Substitutions in a minibinder against ribosomal protein uL23

The target was large ribosomal subunit protein uL23 from Candidatus Uhrbacteria, possibly a single domain of it.

Target sequence: MAPRAREDKTFLKGALLHPVITEKSSILQAQNQYVFAVDHKANKLVIARAVENVYGIKPVAVRVSWVQGKIRVRGRRHGKTPNWKKAIVTLPQGKTITVAEGV

Starting binder: MSERQRRRLPEFYDRFNEGMEELEERYGIEEALALAGEIYLEIMRDYGPEDEELLRQAFAEYMEFYREYARSLQ

Predicted complex (target, then binder):
Amino acid sequence: MAPRAREDKTFLKGALLHPVITEKSSILQAQNQYVFAVDHKANKLVIARAVENVYGIKPVAVRVSWVQGKIRVRGRRHGKTPNWKKAIVTLPQGKTITVAEGV
Amino acid sequence: MSERQRRRLPEFYDRFNEGMEELEERYGIEEALALAGEIYLEIMRDYGPEDEELLRQAFAEYMEFYREYARSLQ
Repeated sequence: MAPRAREDKTFLKGALLHPVITEKSSILQAQNQYVFAVDHKANKLVIARAVENVYGIKPVAVRVSWVQGKIRVRGRRHGKTPNWKKAIVTLPQGKTITVAEGV
Repeated sequence: MSERQRRRLPEFYDRFNEGMEELEERYGIEEALALAGEIYLEIMRDYGPEDEELLRQAFAEYMEFYREYARSLQ
């Protein structure tokens, strides 16, 4: 039988773009909450399944919100970073995940 | 496409995703997919003709995403 689960897991993995590592997100990790940038099309259910697929832990809650891009000005040049979608994932008590490369 | 229209996509995404979440939780993803067009049409009542092509394209992208999602759950 073809390994369909591997192809399915590739889609779910793609919904989690990368962890967000900041002072605020590091404080949240002490409260068992983890921050990710996610595919803008992904809803809370998709994200929960993606986290379980990638880390093996089913979240107890997922919250999502939009983050506005920043306007960058350098001399007379203007640019705006893209808007992006943030997910805050709460894990069960006693469960942790390692976010970011090599951590 | 105007800057105003580009700012409207997150509003559409949020409303569409909320509808899909509710339907998936109550009836499962296959039923949510079958009813997704009705969510889209309800949302579109709040938009004018100037937004129609942009939002139709966004809906098509979302339907492709949700079909792939549903397949990943099998």

All structures and changes in binding described here were predicted, and none was measured.

Trial 1. Glu24Met, in the binder's first helix, came out ahead of the starting design in the prediction. Glutamate had rested against target Leu45 and formed a salt bridge with target Arg49. Methionine kept only the leucine contact, and binder Tyr69 also lost its hydrogen bond to Arg49. A flexible hydrophobic chain may have suited Leu45 well enough to outweigh these losses. This variant became the current lead.

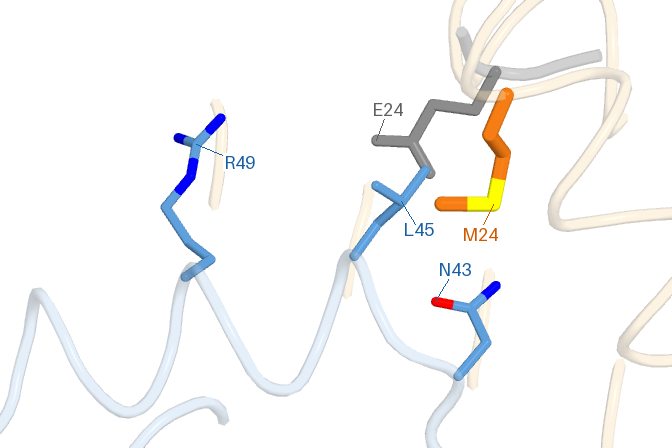
Glu24Met with target Asn43, Leu45 and Arg49, showing the old side chain in gray, the new one in orange and target residues in blue. Each close-up shows one of several predicted models, with close polar atoms joined by dashes; the text goes by what most predictions agree on, which may be fewer bonds.

Trial 2. Pro10Asn, also in helix 1, moved ahead in the prediction and was carried forward. Proline had grazed target Trp66, and asparagine only brushed target Asn83. Elsewhere, binder Met24 reached target Asn43, and binder Tyr66 gained hydrogen bonds to the backbone of target Lys41 and Asn43. Any benefit was therefore probably indirect.

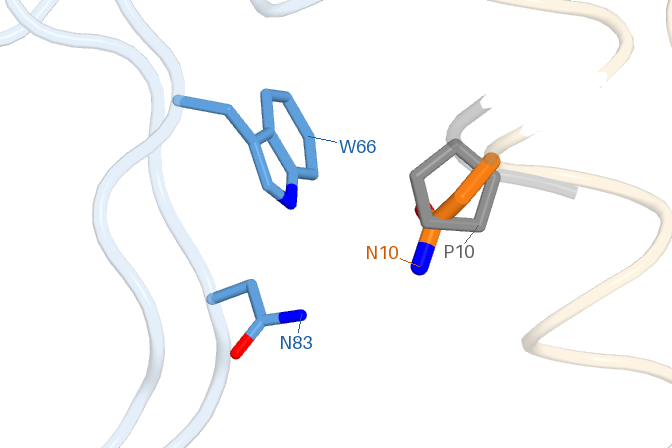
Pro10Asn with target Trp66 and Asn83.

Trial 3. Tyr13Leu + Ser72Asp fell far behind the current lead in the prediction. In helix 1, tyrosine had lain against target His40 and Trp66, whereas leucine scarcely reached His40. In helix 3, serine had touched target Phe11 and Leu12, and aspartate kept only Leu12. Losing an aromatic ring and placing a charge beside hydrophobic residues could each have hurt, but their effects could not be separated.

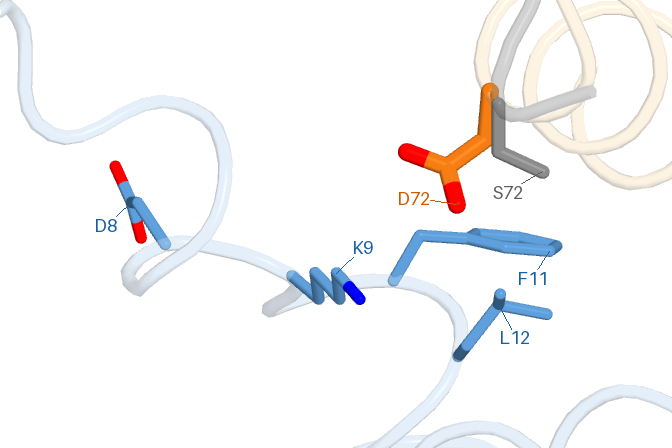
Ser72Asp with target Asp8, Lys9, Phe11 and Leu12.

Trial 4. Phe65Thr, in helix 3, came out far behind, with no reliable binding pose predicted. The phenylalanine had nestled among target Phe11, Asp39, Lys41, Ala42 and Val46, where a helical surface meets a loop. Threonine was presumably too small and polar to fill that space.

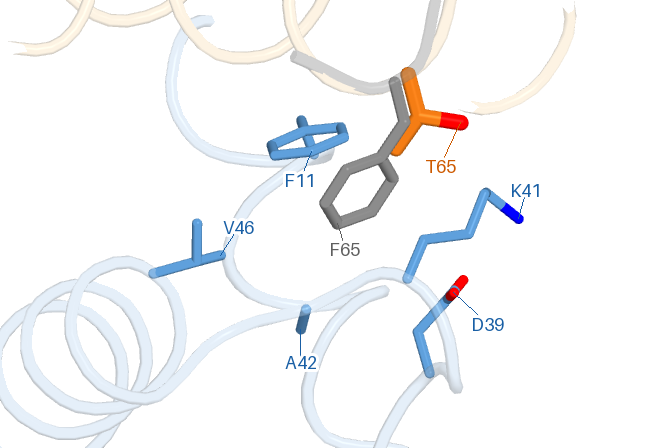
Phe65Thr laid onto the earlier design's pose, with target Phe11, Asp39, Lys41, Ala42 and Val46.

Trial 5. Tyr66Phe also ended far behind, and the prediction could not place the binder with confidence. This helix 3 tyrosine had packed against target Asn43 and Val46 while hydrogen bonding to Asn43 and the backbone of Lys41 and Asn43. Phenylalanine lacks only the hydroxyl, which suggested that those bonds anchored the binder to the loop.

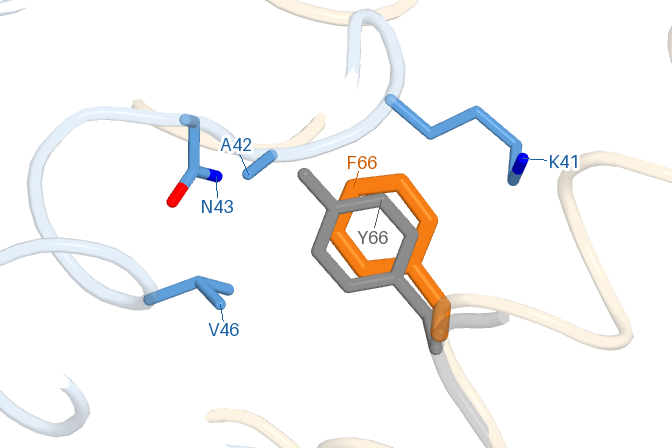
Tyr66Phe laid onto the earlier design's pose, with target Lys41, Ala42, Asn43 and Val46.

Trial 6. Asn10Phe came out about level with the current lead in the prediction. A glancing contact with target Asn83 gave way to packing against target Trp66. Although aromatic rings often pair well, this contact brought no clear advantage, and asparagine stayed.

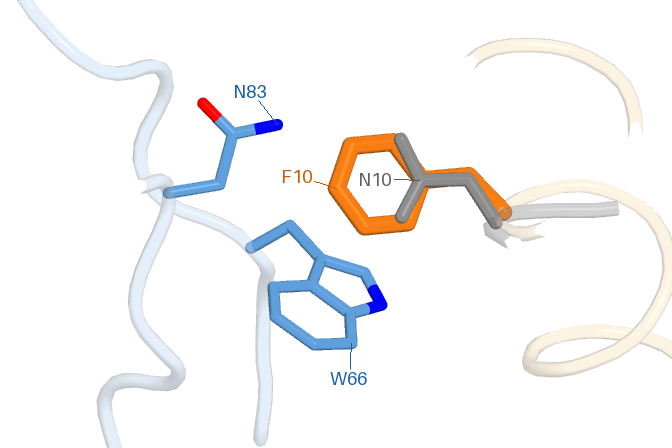
Asn10Phe with target Trp66 and Asn83.

Trial 7. Asn17Asp + Tyr62Leu pulled ahead in the prediction, and both were carried forward. In helix 1, asparagine had only skimmed target His40, Lys41 and Lys85, while aspartate sat against target Asn43 and formed a salt bridge with Lys85. In helix 3, leucine kept tyrosine's contact with Lys41 but lost the packing and backbone hydrogen bond to His40.

Elsewhere, binder Glu3 paired with target Lys80, binder Arg6 came near that same positive charge, and binder Asn10 met target Trp66. Binder Glu21 lost its salt bridge to target Lys44, and binder Met24 and Phe65 drew away from target Asn43 and Asp39, respectively. The new charge pairs plausibly helped, but neither substitution was tested alone.

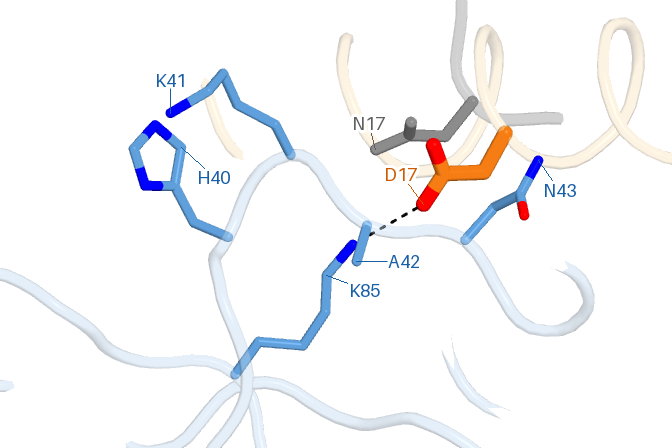
Asn17Asp with target His40, Lys41, Ala42, Asn43 and Lys85.

Trial 8. With Met24Thr, the design dropped behind in the prediction. Both residues touched target Leu45, but binder Arg6 and Tyr66 lost their packing against target Lys80 and Val46, respectively. Short, polar threonine may, like the original glutamate, have covered the leucine less well than methionine, which stayed.

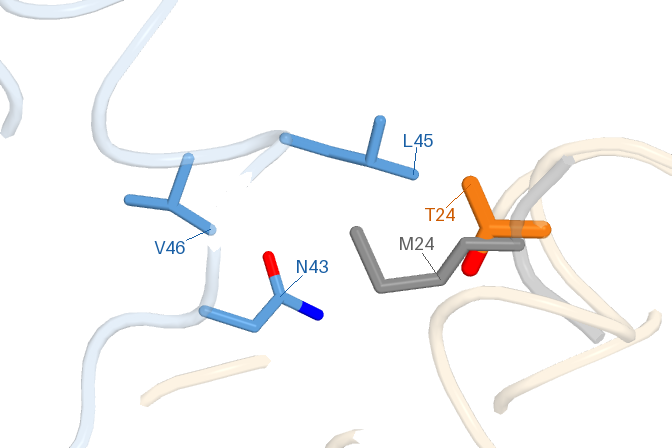
Met24Thr with target Asn43, Leu45 and Val46.

Trial 9. Asn10Pro, restoring the starting residue, finished roughly even in the prediction and was not kept. Both side chains rested on target Trp66. Asparagine's earlier advantage thus seemed to depend on the surrounding sequence, and the contacts did not show why.

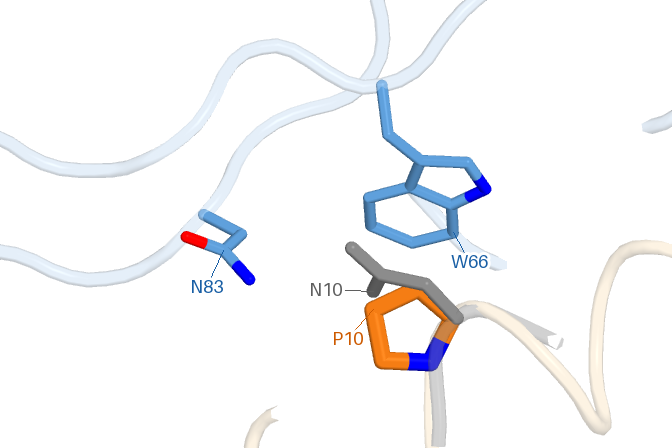
Asn10Pro with target Trp66 and Asn83.

Trial 10. Asp14Asn, in helix 1, came out neither ahead nor behind in the prediction. Either residue hydrogen bonded to target Trp66. An amide oxygen can accept such a bond much as a carboxylate does, so the charge appeared dispensable. The current lead kept aspartate.

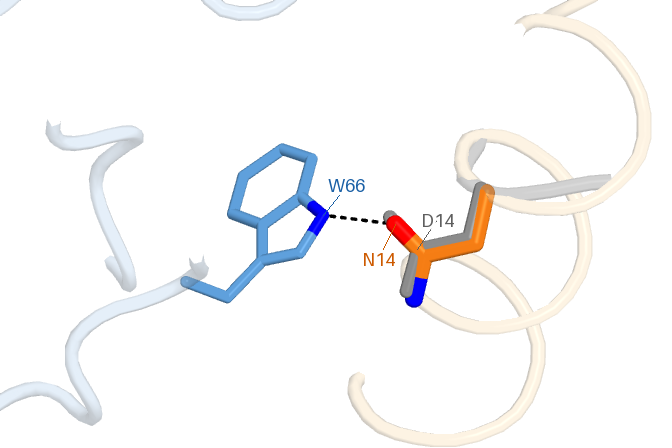
Asp14Asn with target Trp66.

Trial 11. Glu25Trp, in helix 1, left the design far behind in the prediction. Glutamate had lain against target Leu45, but the binder now adopted a different pose, with tryptophan against target Arg63. The bulky ring may have fitted poorly at the original site or favored a competing surface.

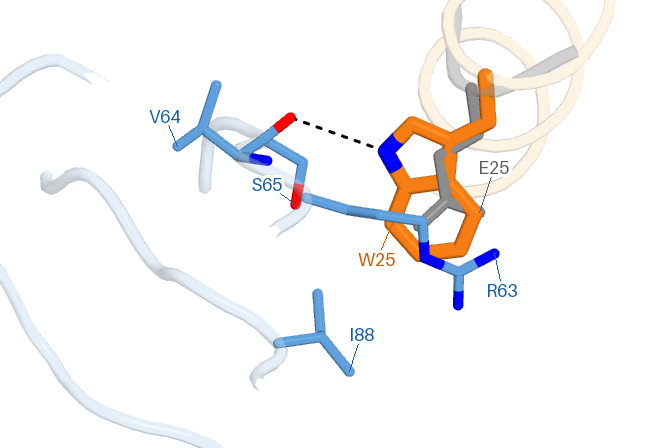
Glu25Trp with target Arg63, Val64, Ser65 and Ile88, the old binder laid onto the new pose.

Trial 12. Phe65Leu trailed far behind, with no dependable pose predicted. Phenylalanine had contacted target Phe11, Lys41, Ala42 and Val46. Since leucine fared badly as threonine had, hydrophobicity alone seemed insufficient, and the ring's size and flat shape probably mattered.

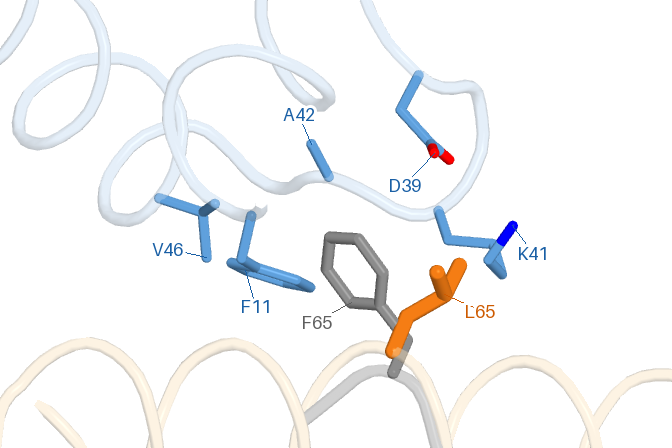
Phe65Leu laid onto the earlier design's pose, with target Phe11, Asp39, Lys41, Ala42 and Val46.

Trial 13. Ser72Glu landed far behind in the prediction. Serine had touched target Phe11, whereas glutamate found no stable partner. The pose shifted, separating binder Arg6 from target Lys80 and binder Tyr66 from target Val46. A longer, charged side chain may have been unwelcome beside Phe11, especially an acid near target Asp8.

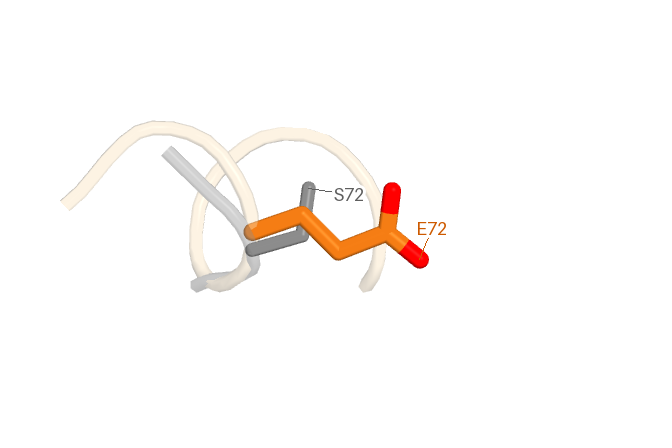
Ser72Glu, the old binder laid onto the new pose, with no target residue close enough to draw.

Trial 14. Arg6Leu + Asp17Tyr, both in helix 1, came out far behind, and no pose was predicted with confidence. Arginine had packed against target Lys80 despite their like charges, and aspartate had touched target Asn43 and paired with Lys85. Losing that salt bridge or crowding the site with tyrosine could have been responsible, but so could losing the arginine.

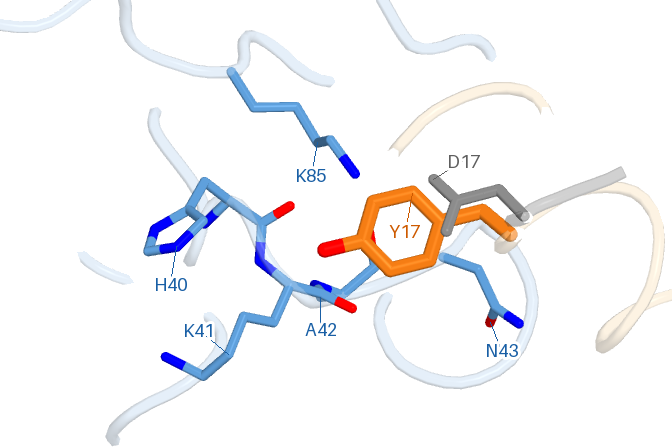
Asp17Tyr laid onto the earlier design's pose, with target His40, Lys41, Ala42, Asn43 and Lys85.

Trial 15. Ser72Arg fell behind in the prediction, though by less than glutamate had. Arginine kept serine's contact with target Phe11 and added a salt bridge to target Asp8. That pairing evidently did not repay the cost, perhaps of fitting a long, charged chain where a small, neutral one had sat.

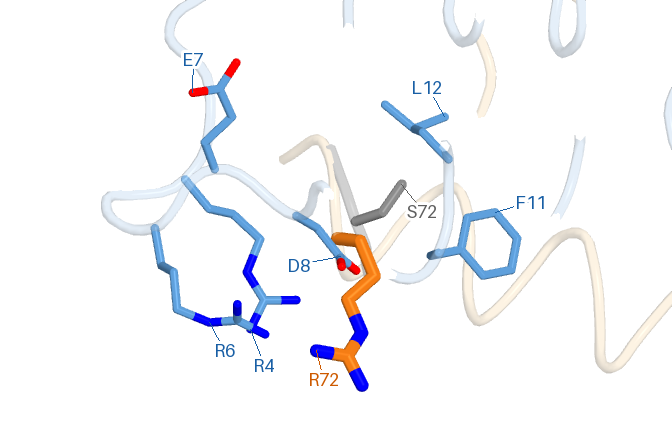
Ser72Arg with target Arg4, Arg6, Glu7, Asp8, Phe11 and Leu12.

Trial 16. Tyr69Phe, in helix 3, held about level in the prediction and was not adopted. Both rings packed against target Phe11, Leu12, Val46 and Arg49. Unlike at binder position 66, the hydroxyl seemed unnecessary, consistent with its hydrogen bond having already disappeared in trial 1.

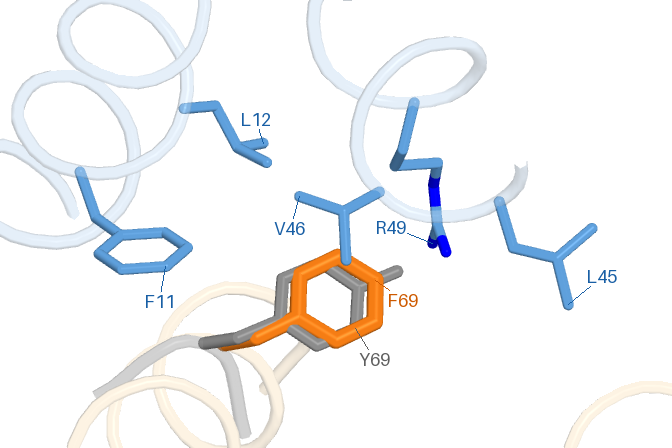
Tyr69Phe with target Phe11, Leu12, Leu45, Val46 and Arg49.

Trial 17. Glu68Gln, also in helix 3, essentially tied with the current lead in the prediction, and glutamate stayed. Both residues leaned on target Phe11, probably through the carbon chain they share, so the charge appeared to matter little.

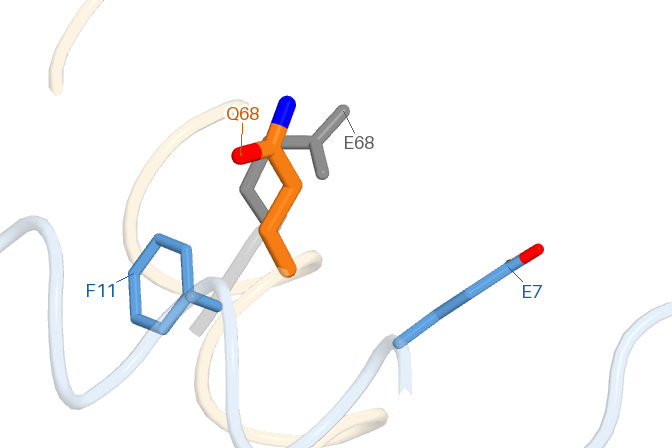
Glu68Gln with target Glu7 and Phe11.

The best design overall emerged from trial 7 and carried Pro10Asn + Asn17Asp + Glu24Met + Tyr62Leu. It came out far ahead of the start in the prediction, with a confidently modelled interface.

Final binder: MSERQRRRLNEFYDRFDEGMEELMERYGIEEALALAGEIYLEIMRDYGPEDEELLRQAFAELMEFYREYARSLQ

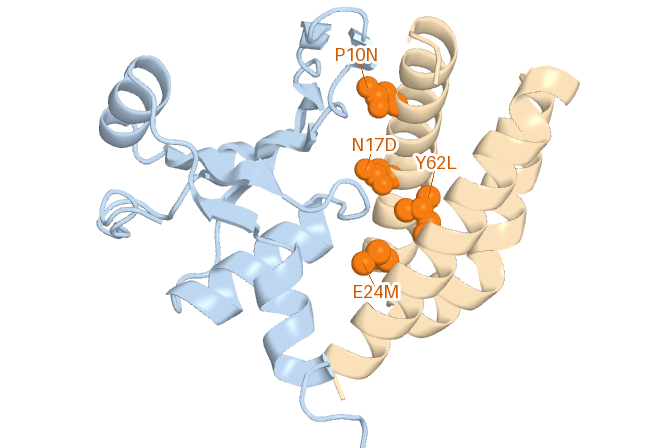
The whole final complex, with the target pale blue, the binder pale orange and side chains that differ from the start as orange spheres.

For this target, the predictions favored an aromatic core on binder helix 3. That meant phenylalanine at 65 against target Phe11, Ala42 and Val46, tyrosine at 66 with its hydroxyl bonding to the loop at target Asn43, and either ring at 69 over target Phe11, Leu12, Val46 and Arg49. Small, neutral serine was preferred at binder position 72.

On helix 1, they favored methionine at 24 against target Leu45. Binder Asp17 facing target Lys85 was favored together with Leu62 on helix 3, and binder Tyr13 against target His40 and Trp66 looked worth keeping, though none of these was tested alone. Binder positions 10, 14 and 68 tolerated the alternatives tried. The predictions argued against shrinking Phe65, removing the Tyr66 hydroxyl, or placing threonine at 24, tryptophan at 25 or a long, charged side chain at 72, even one that gained a salt bridge.